Mutating a minibinder against a Fur family transcriptional regulator

The target is a Fur family transcriptional regulator from Bacteroidales.

Target sequence: MDMDAYLDILKQREIRPTAIRLLILKAMMRFERAFSLLDLENELDTVDKSTASRTINLFLDHHLIHCIDDGSGSLKYSVCGNDCNCSVSELHAHFYCLK

Starting binder: NSSSEDAAEYEKLKEMLFALKALADELKKNFGKDFDKYFKKIEKQIDKIEKFVKKTKDAKELRKQIDKLMDLFDKALDKR

This is the structural model for those sequences.
Amino acid sequence: MDMDAYLDILKQREIRPTAIRLLILKAMMRFERAFSLLDLENELDTVDKSTASRTINLFLDHHLIHCIDDGSGSLKYSVCGNDCNCSVSELHAHFYCLK
Amino acid sequence: NSSSEDAAEYEKLKEMLFALKALADELKKNFGKDFDKYFKKIEKQIDKIEKFVKKTKDAKELRKQIDKLMDLFDKALDKR
């Protein structure tokens, strides 16, 4: 996936593109599966924890990613598909990731 | 120490420079002629930082120069 595709993804979710947001999204897309904040920090070593956390919250608020509780004791995230009405499976996971 | 923490910060900032340079290369393919002035400023700032990194290991100044680079990216993206 090239950087134009990442720009389109951000714009479709009404997120203003910035260099940091593009780098973080690119790192998230390398997982294609559930990842933790620590996984993201290890993949993109250059971004501090507070910036990563704030960007995760922004992406959650705009439905670019969703939160999963897989029972591991850590909050996990995954990049959403192209719909805003998560599958039944995703809805169940979403309920476990309340605050 | 302070010197050890500065060395670790410096190396992280060099990795950030590498990531931003890769970002510039990927964006260059899609920049139209109307945005050439912003891209030229990005390339010039990258060159400046690379020369700086060869000469000294000043983490505070490197952070300042990297912040300038990120501002240039953000301005270019805002115009696209």

All structures and binding changes described here are computational predictions, not experimental observations.

The first mutant combines L20I and L77W. Binder L20, in helix 1, only grazes target A19 and L23, while L77, in helix 3, rests against target L7, P17, T18 and L22. With both mutations in place, the binder is predicted to bind far more loosely, and no reliable pose emerges. Tryptophan may be too large for the leucine's site, though its effect cannot be separated from that of L20I. The starting design remains the current lead, and mutations carry forward only when a mutant replaces the lead.

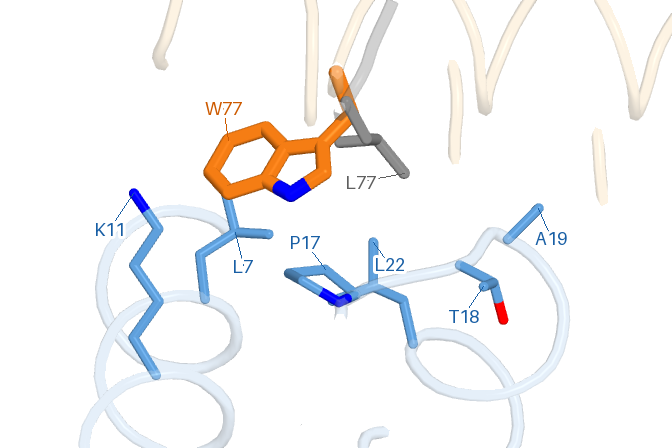
L77W, with the old side chain in gray, the new one in orange, and target L7, K11, P17, T18, A19 and L22 in blue. The close-ups each come from a single predicted structure, whose polar contacts are dashed; some don't hold up in repeat predictions, and the text doesn't count them.

Next come L20N, L23F, N30S and D74E. Besides the light contacts of L20, these affect binder L23 against target M3, A19 and L22, and binder N30 against target D4. Binder D74 touches target T18 and hydrogen-bonds to the backbone of target A19. The combination is predicted to lower affinity sharply. Its placement is uncertain, but a bulkier residue at 23 or a longer acid at 74 could spoil a close fit.

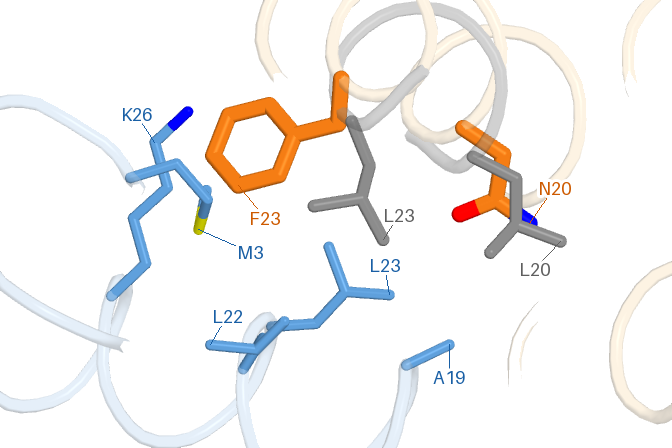
L23F and L20N laid onto the lead's pose, near target M3, A19, L22 and L23.

Another mutant carries L23I, L27Y, N30Y and D78W. Binder L23 and L27 both meet target M3, N30 meets target D4, and D78 forms a salt bridge with target R16. All told, this mutant is expected to bind much more weakly. No dependable complex is modelled, plausibly because the aromatic rings crowd the interface and a charge pair is removed.

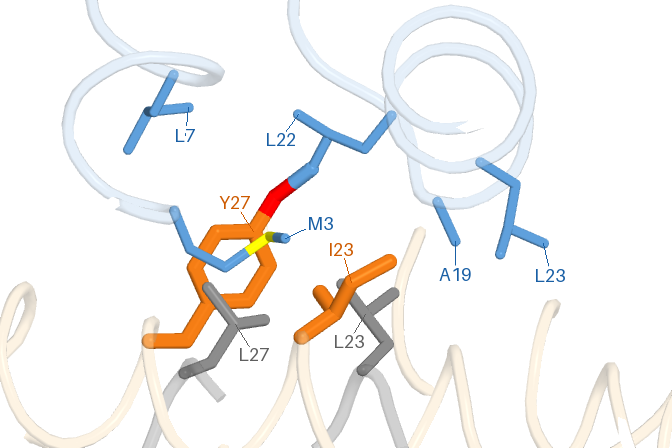
L23I and L27Y beside target M3, L7, A19 and L22.

N30L alone replaces the helix 1 asparagine lying against target D4. Once it is made, the binder is predicted to bind about as before, so the lead is unchanged. Leucine keeps the contact, although binder R80 loses its salt bridge to target D4. The amide at position 30 appears dispensable.

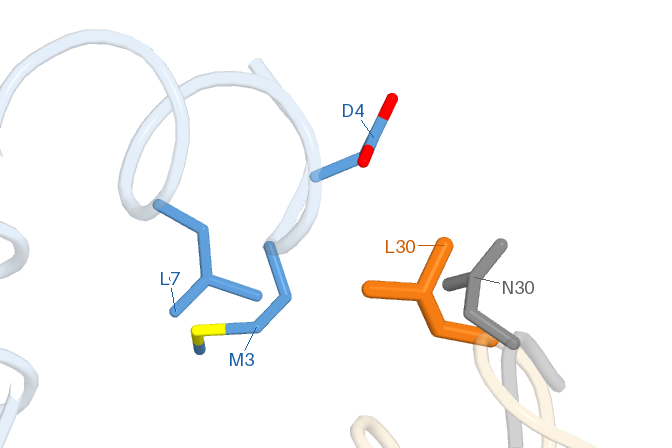
N30L with target M3, D4 and L7.

E26V changes a helix 1 glutamate that leans on target M3 and pairs with target K26. The mutation is computed to be strongly affinity-lowering, leaving no trustworthy pose. Valine cannot form the salt bridge, and its branching near the backbone suits helices poorly, so both may contribute.

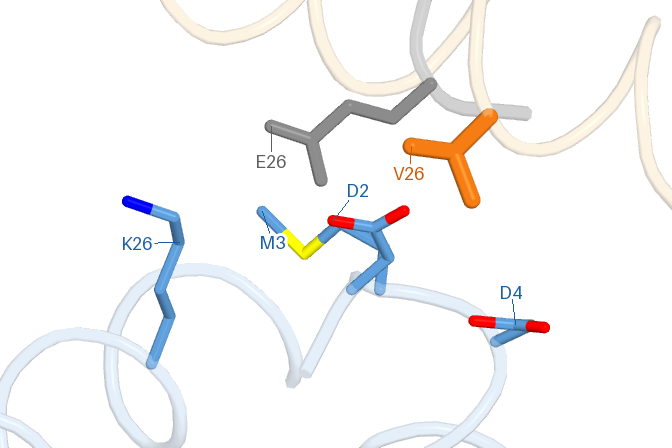
E26V with target D2, M3, D4 and K26.

E26R reverses the charge of the same residue, between target M3 and K26. Overall, this mutant is predicted to bind more weakly than the current lead. Arginine still reaches target M3, but the salt bridge disappears, as do the contacts of binder A19 with target L23 and binder M70 with target I20. Together with E26V, this suggests that the target lysine favors an acidic partner.

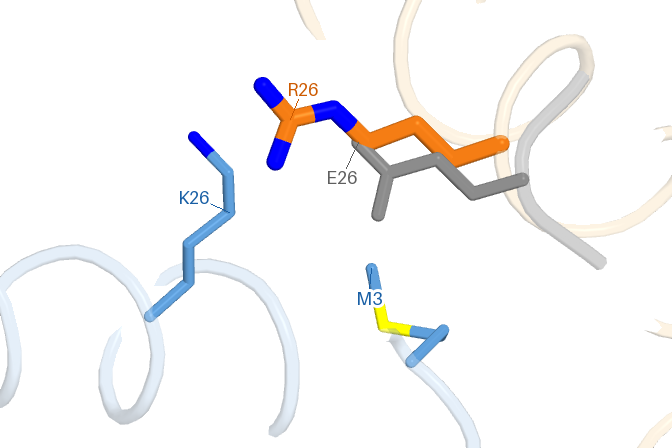
E26R beside target M3 and K26.

L77Y alters only the leucine nestled among target L7, P17, T18 and L22. With tyrosine there, the binder is expected to hold the target far more loosely. It cannot be placed with confidence, which supports the inference that this site accommodates a large aromatic ring poorly.

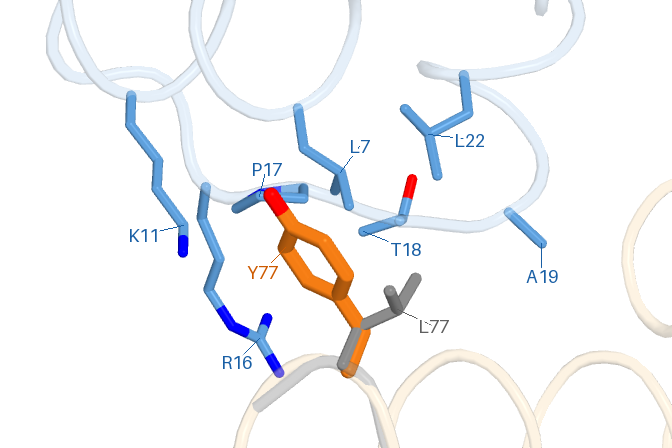
L77Y laid onto the lead's pose, among target L7, P17, T18 and L22.

E15R replaces a helix 1 glutamate that sits near another negative charge, target D45. The mutation is predicted to enhance affinity. Arginine forms a salt bridge with that aspartate, and turning repulsion into attraction probably outweighs the lost contact between binder L23 and target L22. This mutant becomes the current lead.

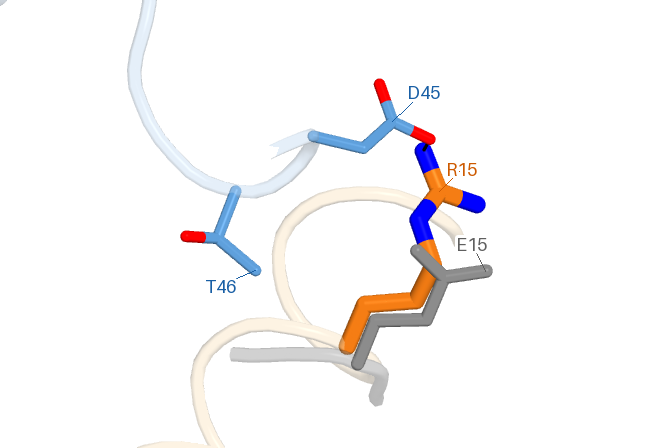
E15R with target D45 and T46.

On that background come N30D, F31W, D74F and L77E. Binder N30 now just brushes target D2, M3 and D4, and F31 touches target L7. Binder D74 holds the backbone of target A19, and L77 meets target P17, T18 and L22. In sum, predicted binding is much weaker, with no credible pose. Possible causes include the missing hydrogen-bond acceptor at 74, a charge in the largely nonpolar site at 77, and an acid near target D4.

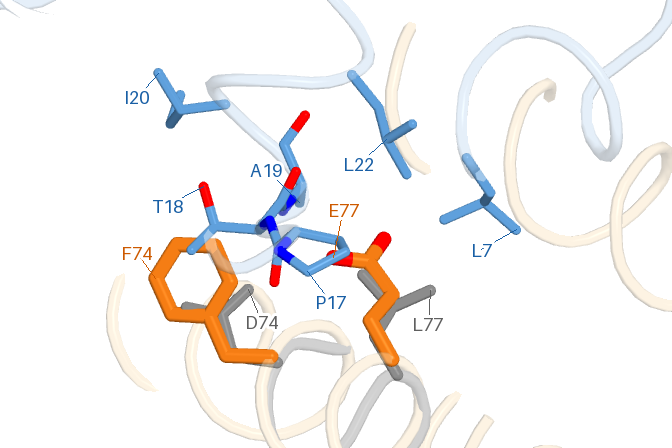
L77E and D74F laid onto the lead's pose, near target P17, T18, A19 and L22.

A19Q and A22T enlarge two alanines of helix 1. Binder A19 touches target L23, whereas A22 has no lasting contact. Once both are introduced, the binder is predicted to bind more tightly. Q19 keeps target L23 and also reaches target T46, making a hydrogen bond, while T22 skims target K26. Binder L23 regains target L22, and L77 regains target L7. The glutamine's reach and amide offer the likelier explanation, but neither mutation is tested alone. Both join E15R in the current lead.

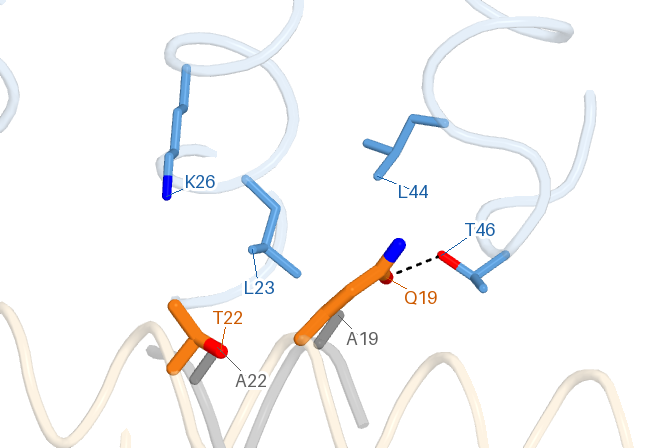
A19Q and A22T with target L23, K26, L44 and T46.

R15S and L77M change the arginine paired with target D45 and the leucine against target L7, P17, T18 and L22. The pair is computed to reduce affinity greatly. S15 merely grazes target T46, and M77 keeps the leucine's partners except target T18. Losing the salt bridge is a likely cost, and the more flexible methionine may add to it.

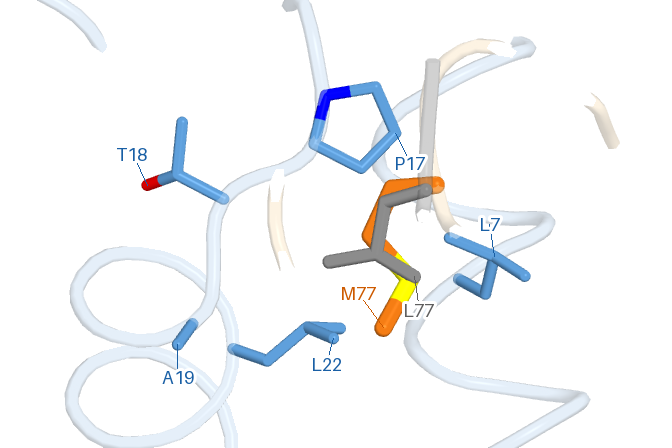
L77M among target L7, P17, T18, A19 and L22.

The next mutant has R15Q, Q19H, L23K and F73E. In the lead, R15 pairs with target D45, Q19 bonds to target T46, and binder L23 and F73 both cover target A19. Taken together, the mutations are expected to weaken binding severely. No pose is dependable, perhaps because positions 23 and 73 now bring charges to a nonpolar surface while the salt bridge is gone.

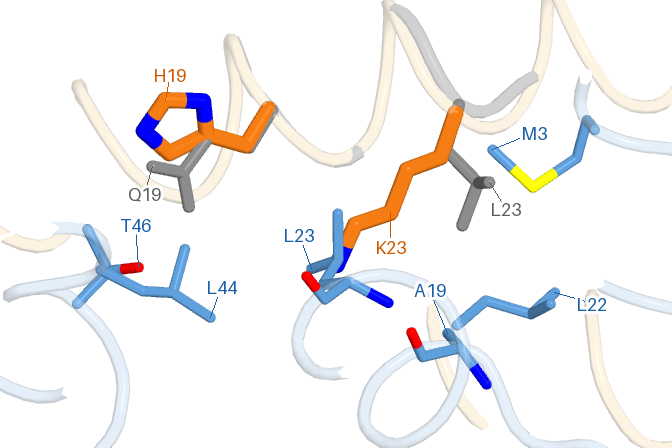
L23K and Q19H laid onto the lead's pose, near target M3, A19, L22, L23 and T46.

R15F, L20V, E26V and F31Q all fall in helix 1. Binder R15 and E26 pair with target D45 and K26, L20 lightly touches target A19 and L23, and F31 lies on target L7. With these changes, the binder is modelled as binding far more loosely. F15 and Q31 make no stable contact, V20 grazes target L23, and V26 keeps only target M3. Binder Q19 lets go of target T46, and L27 of target M3. New contacts, including a salt bridge from binder K12 to target D45, apparently cannot compensate.

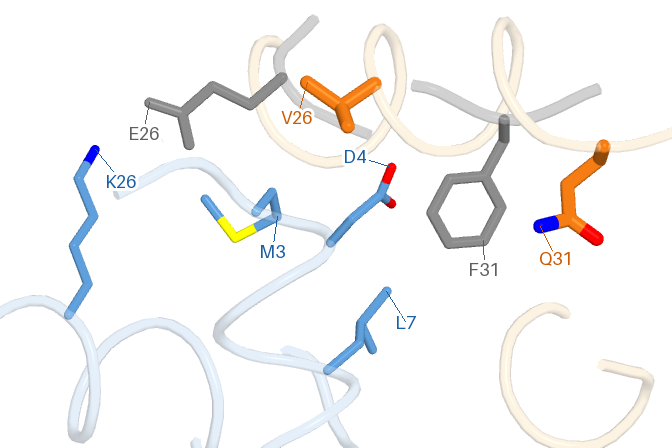
E26V and F31Q with target M3, D4, L7 and K26.

M16L and N30L replace residues resting on target T46 and D4, respectively. This mutant is predicted to roughly preserve affinity and is not carried forward. Each leucine keeps its predecessor's partner, although binder L23 loses target L22 and L77 loses target L7. Leucine seems an adequate substitute at both positions.

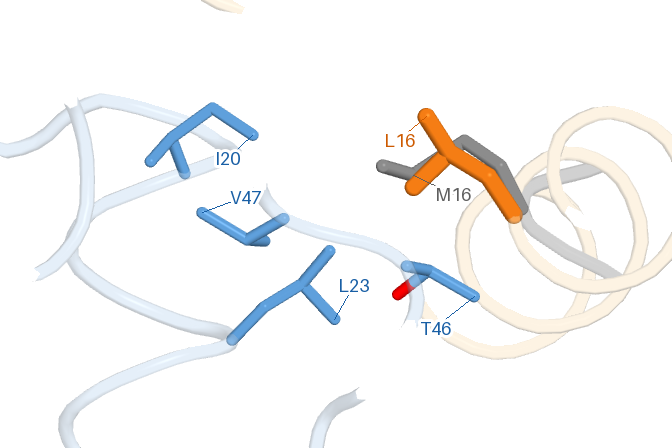
M16L near target I20, L23, T46 and V47.

T56S trims a binder loop residue with no regular target contact. All told, the mutant is expected to bind much like the current lead, which stays. Serine makes no steady contact either, the probable reason that little changes.

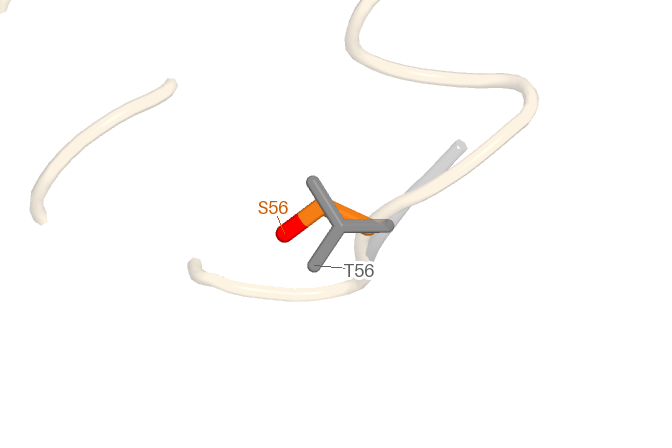
T56S, with no target residue near enough to draw.

E43N, V53T, F73I and L77I come together. Binder E43 and V53, in helix 2, have no steady partners on the target. F73 covers target A19, and L77 meets target L7, P17, T18 and L22. Once these mutations are made, the binder is predicted to bind more tightly, and the mutant becomes the current lead. I73 retains target A19, I77 retains only target P17 and T18, and the helix 2 positions remain unengaged. The contacts do not explain the gain, and no single mutation can be credited.

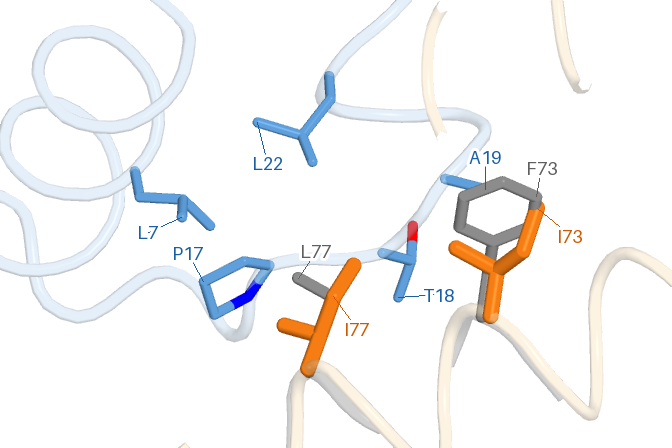
L77I and F73I with target L7, P17, T18, A19 and L22.

Q19R, E26L, N30L and I77Y follow. Binder Q19 engages target L23 and T46, E26 target M3 and K26, N30 target D4, and I77 target P17 and T18. The set is computed to be strongly affinity-lowering. The pose shifts, leaving R19 with only glancing contacts, L26 on target M3, L30 on target D4, and Y77 on target L7 and P17. Binder L27, M70 and I73 lose their packing. Earlier single mutants make the tyrosine and the loss of the acid at 26 likely causes.

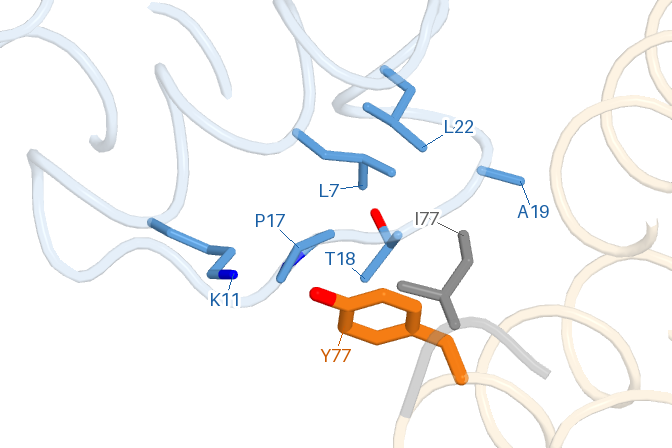
I77Y among target L7, K11, P17, T18 and L22.

N30A and F31E alter neighbors that touch target D4 and L7, respectively. On the whole, this mutant is predicted to bind far more weakly. It takes a different pose in which neither new residue holds a contact. Since position 30 tolerates at least leucine, exchanging a nonpolar ring for a charge at 31 is the stronger suspect, though the shorter alanine may matter too.

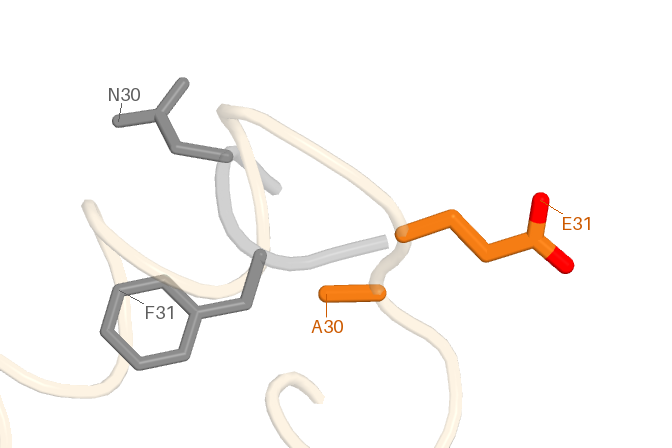
N30A and F31E, with the old binder laid onto the new pose and no target residue near enough to draw.

K54A shortens a helix 2 lysine that has no persistent target contact. With alanine there, the binder is expected to bind about as before, and the lead stands. Alanine is equally unengaged, so this position probably contributes little to the interface.

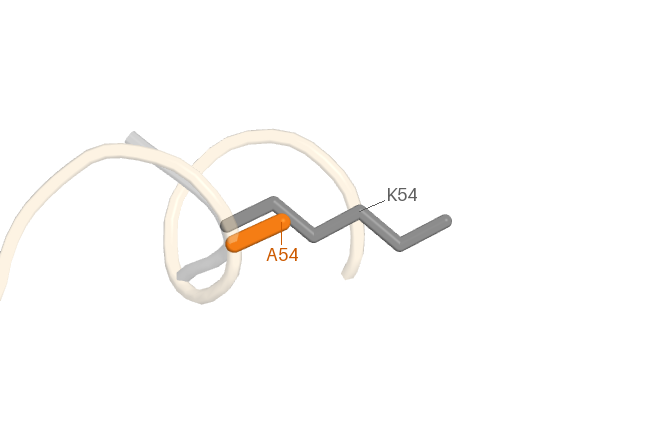
K54A, with no target residue within drawing range.

The best design overall carries E15R, A19Q, A22T, E43N, V53T, F73I and L77I. It is predicted to bind far better than the starting binder, and its interface is modelled with confidence.

Final binder: NSSSEDAAEYEKLKRMLFQLKTLADELKKNFGKDFDKYFKKINKQIDKIEKFTKKTKDAKELRKQIDKLMDLIDKAIDKR

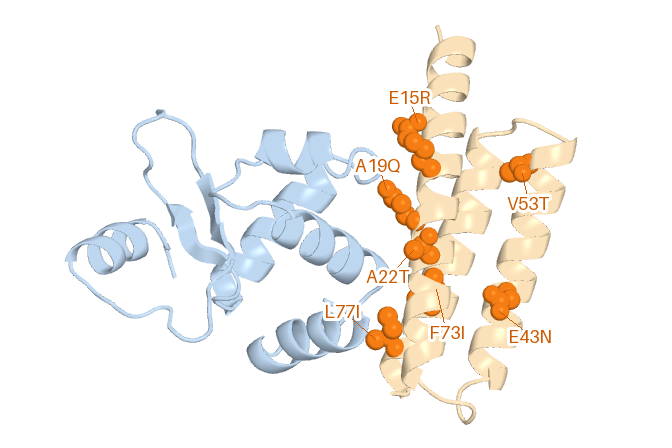
The final complex, with the target in pale blue, the binder in pale orange, and side chains that differ from the start as orange spheres.

The predictions favor a binder that presents nonpolar side chains of moderate size from helices 1 and 3. Binder L23 and L27 cover target M3, with the former also reaching target A19 and L22. Binder F31 meets target L7, M70 target I20, I73 target A19, and I77 target P17 and T18. Leucine or isoleucine suits position 77, whereas tyrosine is strongly disfavored even alone. Mutants with charges at 23, 31, 73 or 77 all fare badly, although each carries other mutations too.

Around this patch, the predictions favor matched polar partners: arginine at binder position 15 for target D45, glutamate at 26 for target K26, and probably glutamine at 19 for target T46. The best design also keeps D74 on the backbone of target A19, D78 with target R16, and R80 with target D4, though none of these is mutated alone. Binder positions 16 and 30 accept leucine, and the changes at 54 and 56 matter little. For predicted affinity, the things to avoid are like charges facing target D45 or K26, loss of the acid at 26, and large rings at 77.